The binder covers a surface of the ribosome maturation factor RimP from Micrococcaceae where an exposed β-strand edge runs beside a helix, with loops and a stretch near the C-terminus close by. The strand offers backbone hydrogen bonds flanked by acidic side chains, and the helix offers a hydrophobic patch. The starting design, a 93-residue minibinder, pairs its first strand with that edge.

Target sequence: MSKPDRSQRLYSLLEPIVIEQGLYLEDVSEHLAGAQRTVQVVVDLPETEGGSVSLDAIAEIAQQLSAALDQDPEDDGKPYDLEVSSPGVSRPLTELRHWRRALGRMVRVNVLQGENLSGRLVEVQEKGILLRSERIIKKGMKPKISEPEFIGFEKIRRGNVEVEFAQAEDAGTHEQLGEEPDQKGQE

Starting design: QRRIRLIFEVHSEAELRELLDQAERLLERGRYPRRFFPDDLSEEYQRNGRLPVRIEPGPLSEEGRRRMRRNIRRGRRIVREMRRLREAAEAAQ

All structures and binding effects described here are computed, and none has been measured. Each step is compared with the baseline, the best design so far, which is initially the starting design.

Step 1, F8L/L51I, is predicted to stabilize the complex greatly and becomes the baseline. In the binder's first strand, Leu8 rests against target Leu55 and Ile58, as Phe8 did, while position 51 in the third strand has no steady target contact before or after. Binder Val53 replaces Leu19 and Gln22 against target Leu55. A smaller side chain may fit this patch better, but the two edits are not separated.

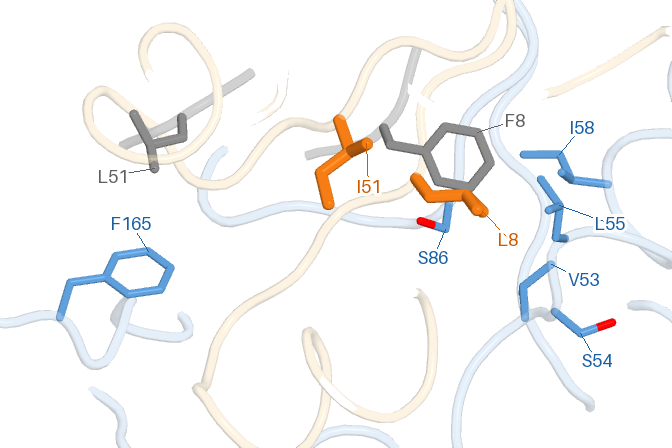
F8L/L51I near target Leu55, Ile58 and Phe165, with old side chains gray, new ones orange and target residues blue. Only one of the repeated predictions is pictured each time, with dashes for its possible hydrogen bonds; only those that persist from model to model count as bonds in the text.

Step 2, H11E/Y32F, is far inferior by the score and is discarded. Binder His11, in a loop, touches target Val161 and shares a backbone hydrogen bond with Glu164. Glu11 trades these for contact with target Val89 and a salt bridge to Arg105, while binder Phe32 reaches target Leu55. The pose shifts, and binder Glu9 leaves target Ser86 and Pro87, losses that may outweigh the new charge pair.

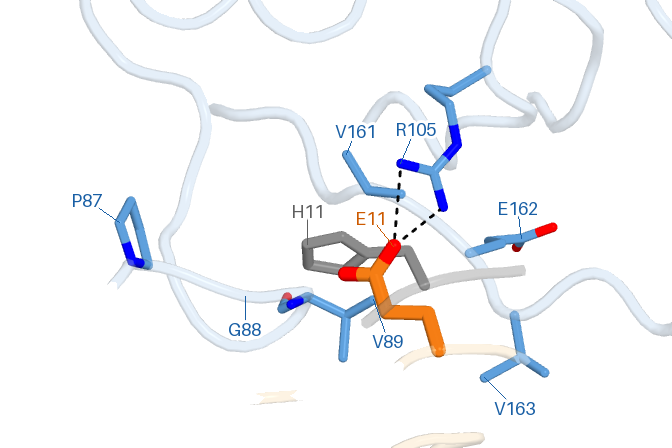
H11E beside target Val89, Arg105 and Val161.

In step 3, P57L leaves the score about level and is not kept. The binder's loop proline has no steady target contact, and leucine only grazes Ala59, Ala62 and Gln63 on the target helix. The pose shifts, exchanging contacts along the paired strands without evident benefit.

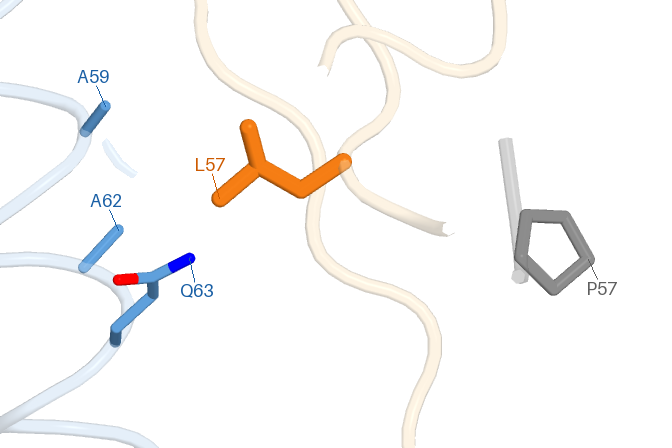
P57L near target Ala59, Ala62 and Gln63, with the old binder laid onto the new pose.

Step 4, E81F, is neutral by the score, so the baseline stands. Glu81 in the binder's third helix does not engage the target, and phenylalanine merely brushes target Ala168, probably burying too little surface to matter.

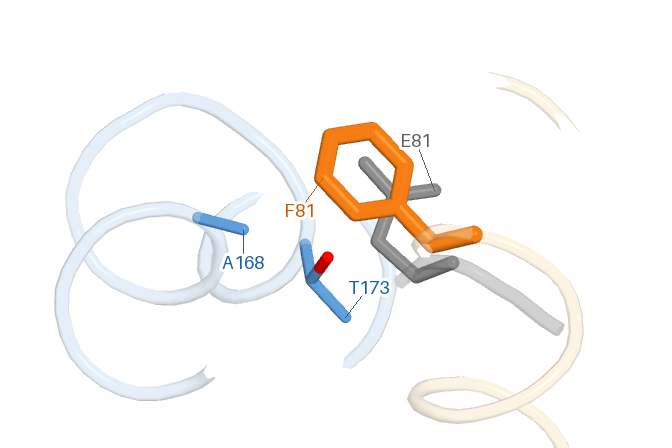
E81F near target Ala168 and Thr173, with the old binder superposed on the new pose.

In step 5, L8I/P57L is predicted to destabilize the complex and is dropped. Binder Ile8 still meets target Leu55 and Ile58, and binder Leu57 again skims the target helix in a shifted pose. Because P57L alone is neutral, L8I is the likelier cause, perhaps because branching next to the backbone fits the patch less well.

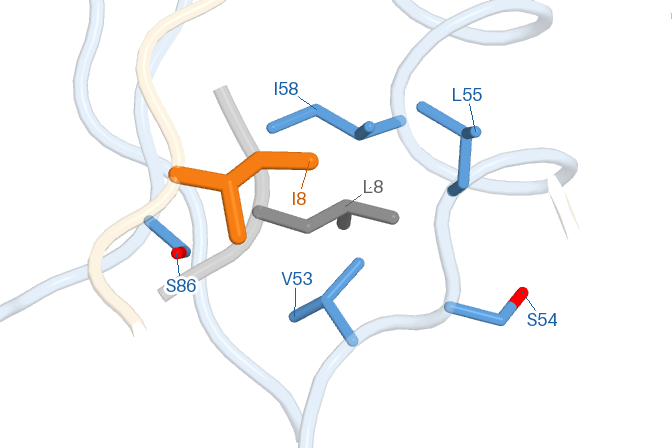
L8I beside target Leu55 and Ile58.

Step 6, H11E/F36I, is predicted to destabilize the complex strongly and is rejected. Binder Glu11 again pairs with target Arg105 but loses histidine's contacts with target Val161 and Glu164, and the pose moves. In the binder's second strand, Ile36 loses the faint contact of Phe36 with target Leu55. The resemblance to step 2 implicates H11E without isolating it.

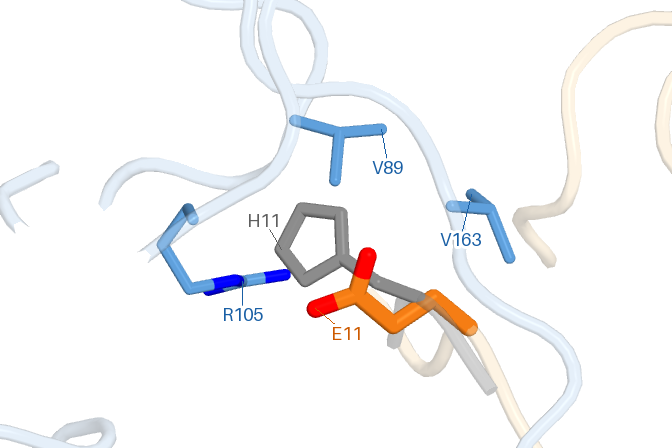
H11E near target Val89, Arg105 and Val163, with the old binder laid onto the new pose.

With R3H/R84S in step 7, the score barely moves and the baseline is retained. Binder His3 keeps the backbone hydrogen bond to target Leu82 but lacks arginine's salt bridge to target Asp81, which therefore seems dispensable. Binder position 84 has no steady target contact in either form.

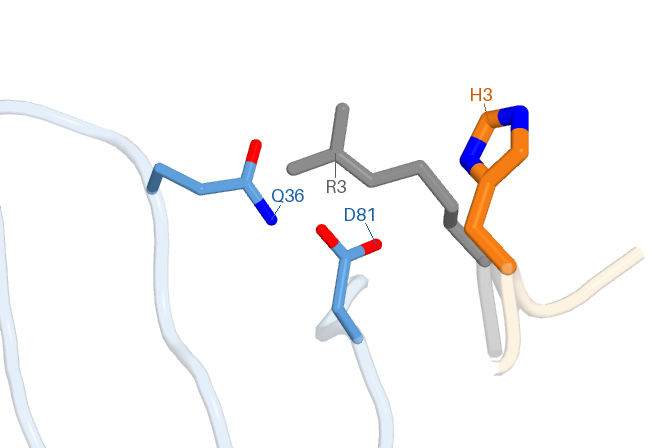
R3H beside target Gln36 and Asp81.

Step 8, L85I, has little predicted effect on stability and is set aside. This position in the binder's third helix exchanges a marginal contact with target Ala166 for an equally marginal one with Ala171.

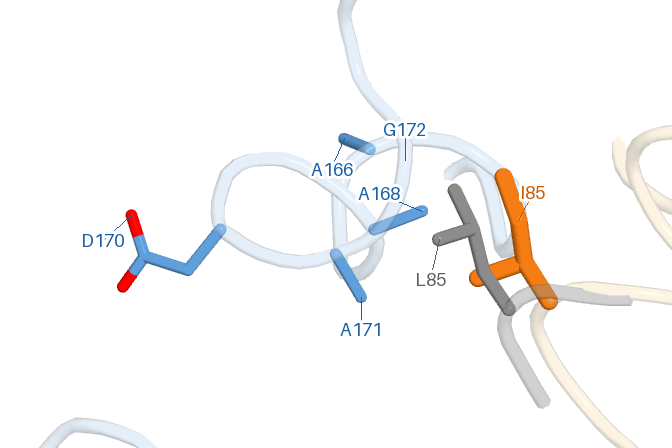
L85I near target Ala166 and Ala171.

In step 9, I7V is on a par with the baseline and is not adopted. Valine gives up the packing of binder Ile7 against target Glu83 and Ser85 but keeps the backbone hydrogen bonds to Val84 and Ser86, despite a shifted pose. Strand pairing appears to matter more here than side-chain reach.

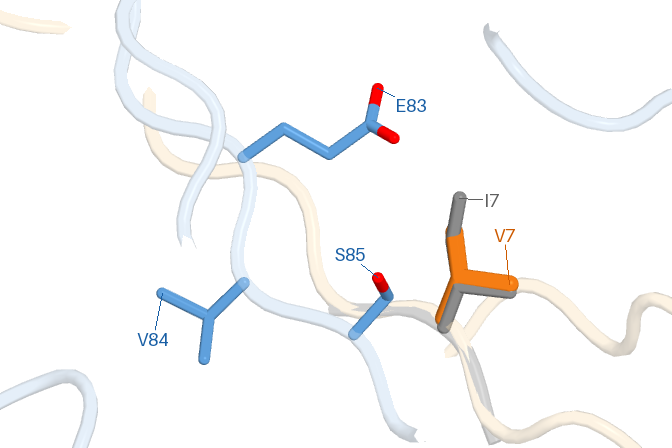
I7V opposite target Glu83, Val84 and Ser85.

Step 10, Y32I, makes no appreciable difference to the score and is left out. Tyr32, in a binder loop, only grazes target Asp56, so little seems to be lost when isoleucine makes no lasting contact.

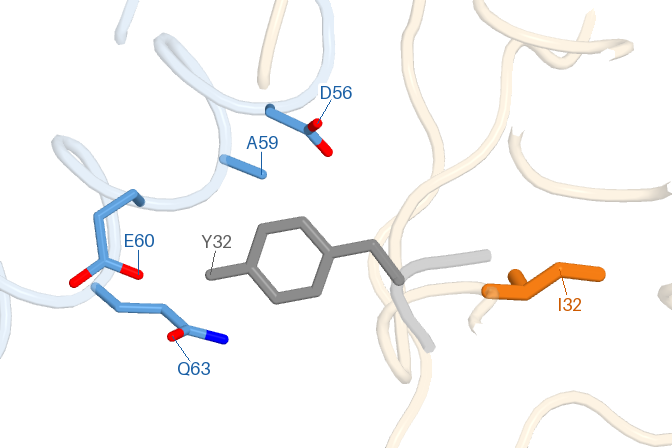
Y32I near target Asp56 and Ala59.

Step 11, P52R/P57L, is superior by the score, and both edits are carried forward. Neither proline holds a target contact. Binder Leu57 now settles against target Gln63, and in the shifted pose binder Arg5 forms a salt bridge with target Asp81. Since P57L alone is neutral, the gain seems to need P52R, singly or in combination. Binder Arg52 has no steady target contact, however, so the contacts leave its role unexplained.

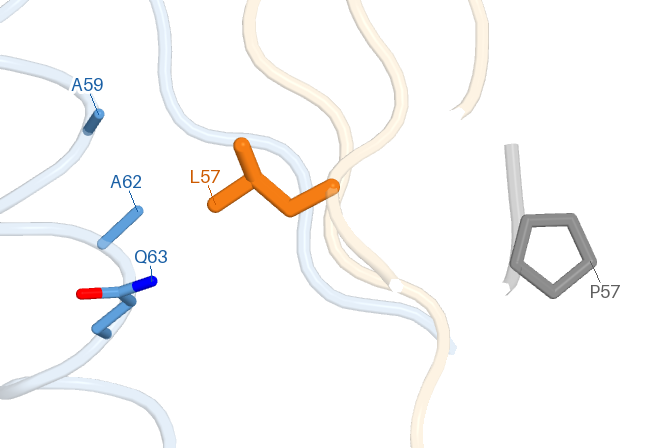
P57L near target Ala59, Ala62 and Gln63, with the old binder superposed on the new pose.

In step 12, Q22E leaves predicted stability essentially unchanged and is not retained. Both residues, in the binder's first helix, lie against target Ser54 and Leu55. Glutamate adds a hydrogen bond to the backbone of target Asp56 but approaches that residue's negative charge, and the effects may cancel.

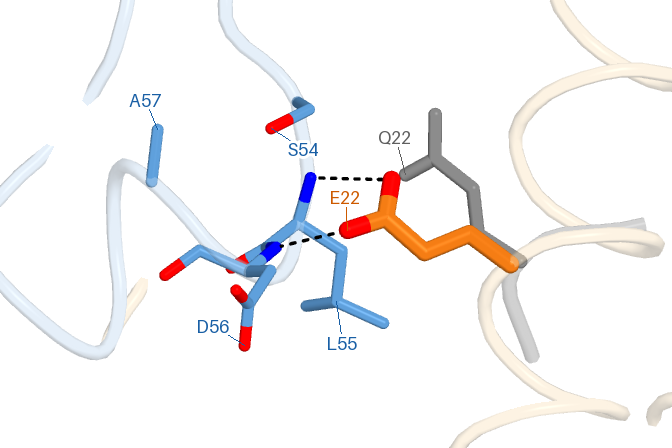
Q22E beside target Ser54, Leu55 and Asp56.

Step 13, I7K/L8E, is far inferior by the score and goes no further. Binder Lys7 loses the contact with target Ser85 and the backbone bond to Ser86. Binder Glu8 hydrogen-bonds to target Ser86 but abandons Leu55 and Ile58, and the pose shifts. A charge at the hydrophobic patch and shortened strand pairing are both plausible costs.

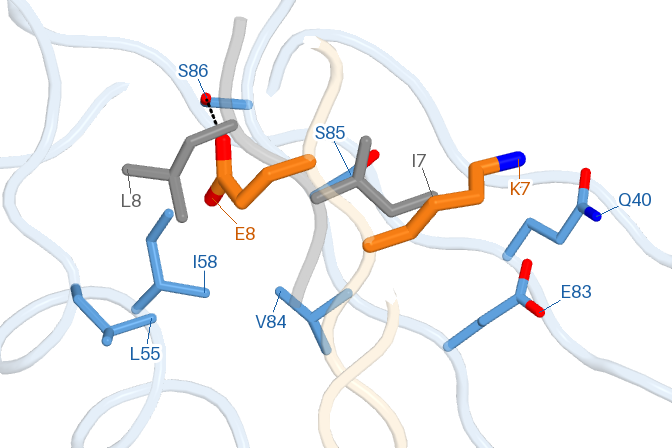
I7K/L8E among target Leu55, Ile58, Glu83 and Ser86.

In step 14, R5W is predicted to stabilize the complex and enters the baseline. Arg5, in the binder's first strand, forms salt bridges with target Asp81 and Glu83. Tryptophan lies across both residues, hydrogen-bonds to Asp81 and preserves the backbone pairing with target Leu82 and Val84. Meanwhile, binder Arg54 takes up a salt bridge with target Glu83. The broad indole ring probably covers the strand better while still supplying a hydrogen-bond donor.

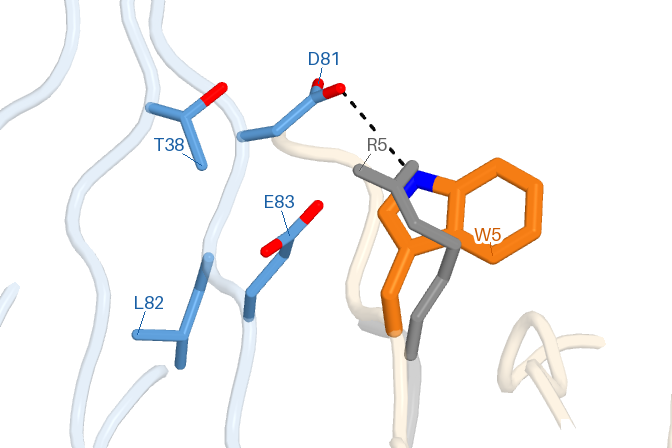
R5W opposite target Asp81, Leu82 and Glu83.

Step 15, H11E/Q22E, is inferior by the score and is discarded. Binder Glu11 pairs with target Arg105 and this time keeps the backbone bond to Glu164, yet loses histidine's packing against target Val161 and Val163. Binder Glu22 again sits near the like charge of target Asp56. As Q22E is neutral on the preceding baseline, H11E is the likelier liability.

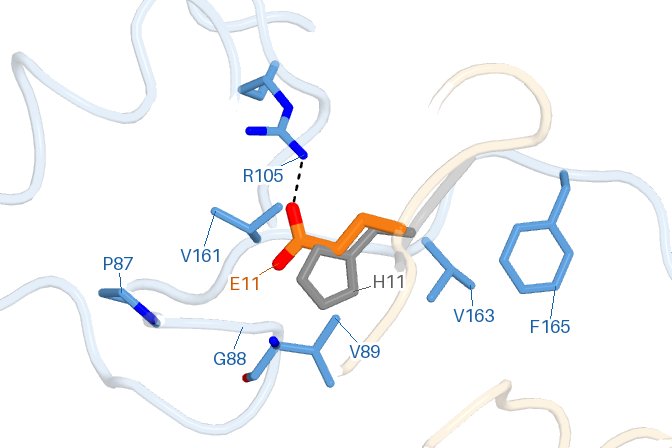
H11E among target Val89, Arg105, Val161 and Val163.

With L26Y in step 16, the score stays about the same and the baseline holds. In the binder's first helix, tyrosine turns a glancing contact with target Leu55 into fuller packing. Binder Glu15 and Tyr32 lose their respective contacts with target Ser52 and Ala59, which may offset it.

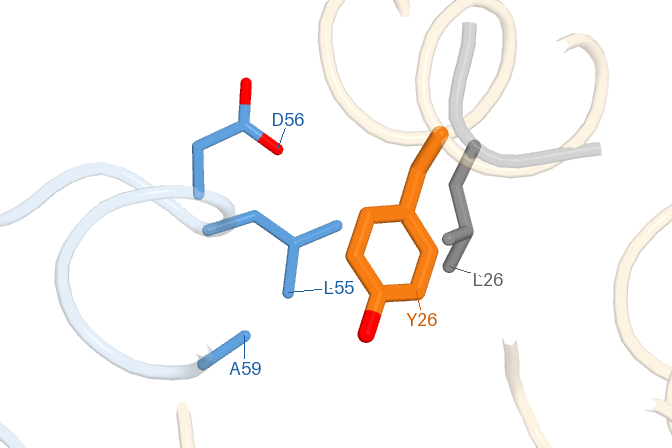
L26Y beside target Leu55, Asp56 and Ala59.

Step 17, R2M/L8H, is predicted to destabilize the complex severely and is rejected. Binder Arg2 hydrogen-bonds to target Ser66 and Tyr80 and forms a salt bridge with Asp70, whereas methionine offers only packing. The more polar binder His8 touches target Ile58 but loses Leu55, and the pose shifts. Either edit, or both, could be responsible.

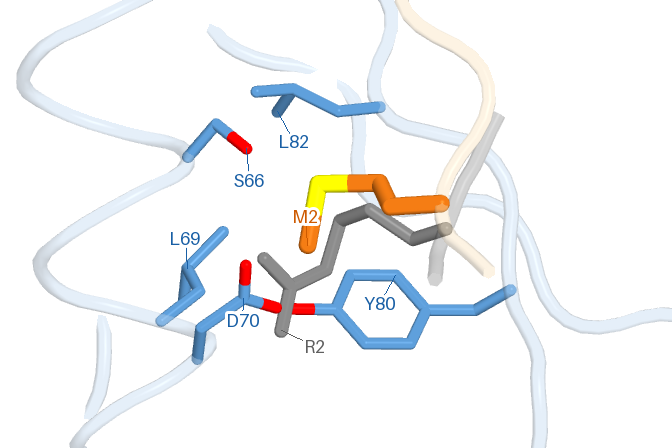
R2M near target Ser66, Asp70 and Tyr80.

The best design overall is the baseline from step 14, carrying R5W/F8L/L51I/P52R/P57L. It is far superior to the starting design by the score, and its interface is predicted with confidence.

Final design: QRRIWLILEVHSEAELRELLDQAERLLERGRYPRRFFPDDLSEEYQRNGRIRVRIELGPLSEEGRRRMRRNIRRGRRIVREMRRLREAAEAAQ

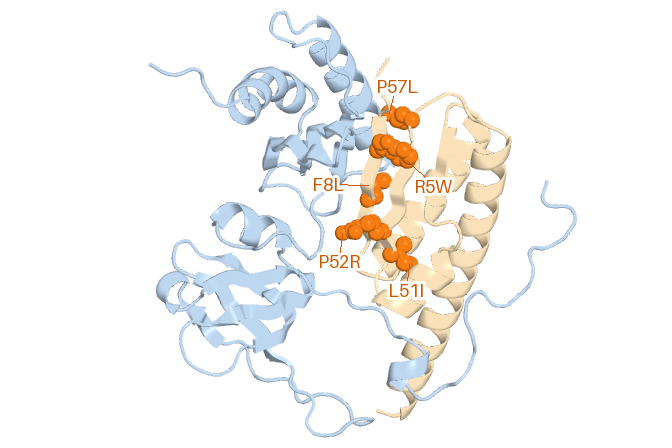
The whole final complex, with the target pale blue, the binder pale orange and side chains that differ from the start as orange spheres.

Against this target, the predictions favor a binder strand whose backbone pairs with target Leu82, Val84 and Ser86 through binder positions 3, 5 and 7. Tryptophan is preferred to arginine at position 5, over the target's acidic side chains, while position 7 accepts isoleucine or valine. Binder Leu6 and Leu8 supply aliphatic packing against the target helix, and the best variants all have leucine at position 8. They also retain Arg2 as a cationic hydrogen-bond donor near target Asp70, and His11 against target Val161 and Val163. Binder Arg52 and Leu57 are favored as a pair, whereas other edits at the rim mostly change little. The predictions disfavor variants with a charged, polar or β-branched residue at binder position 8, glutamate at 11, lysine at 7 or methionine at 2, although each of these appears only alongside another edit.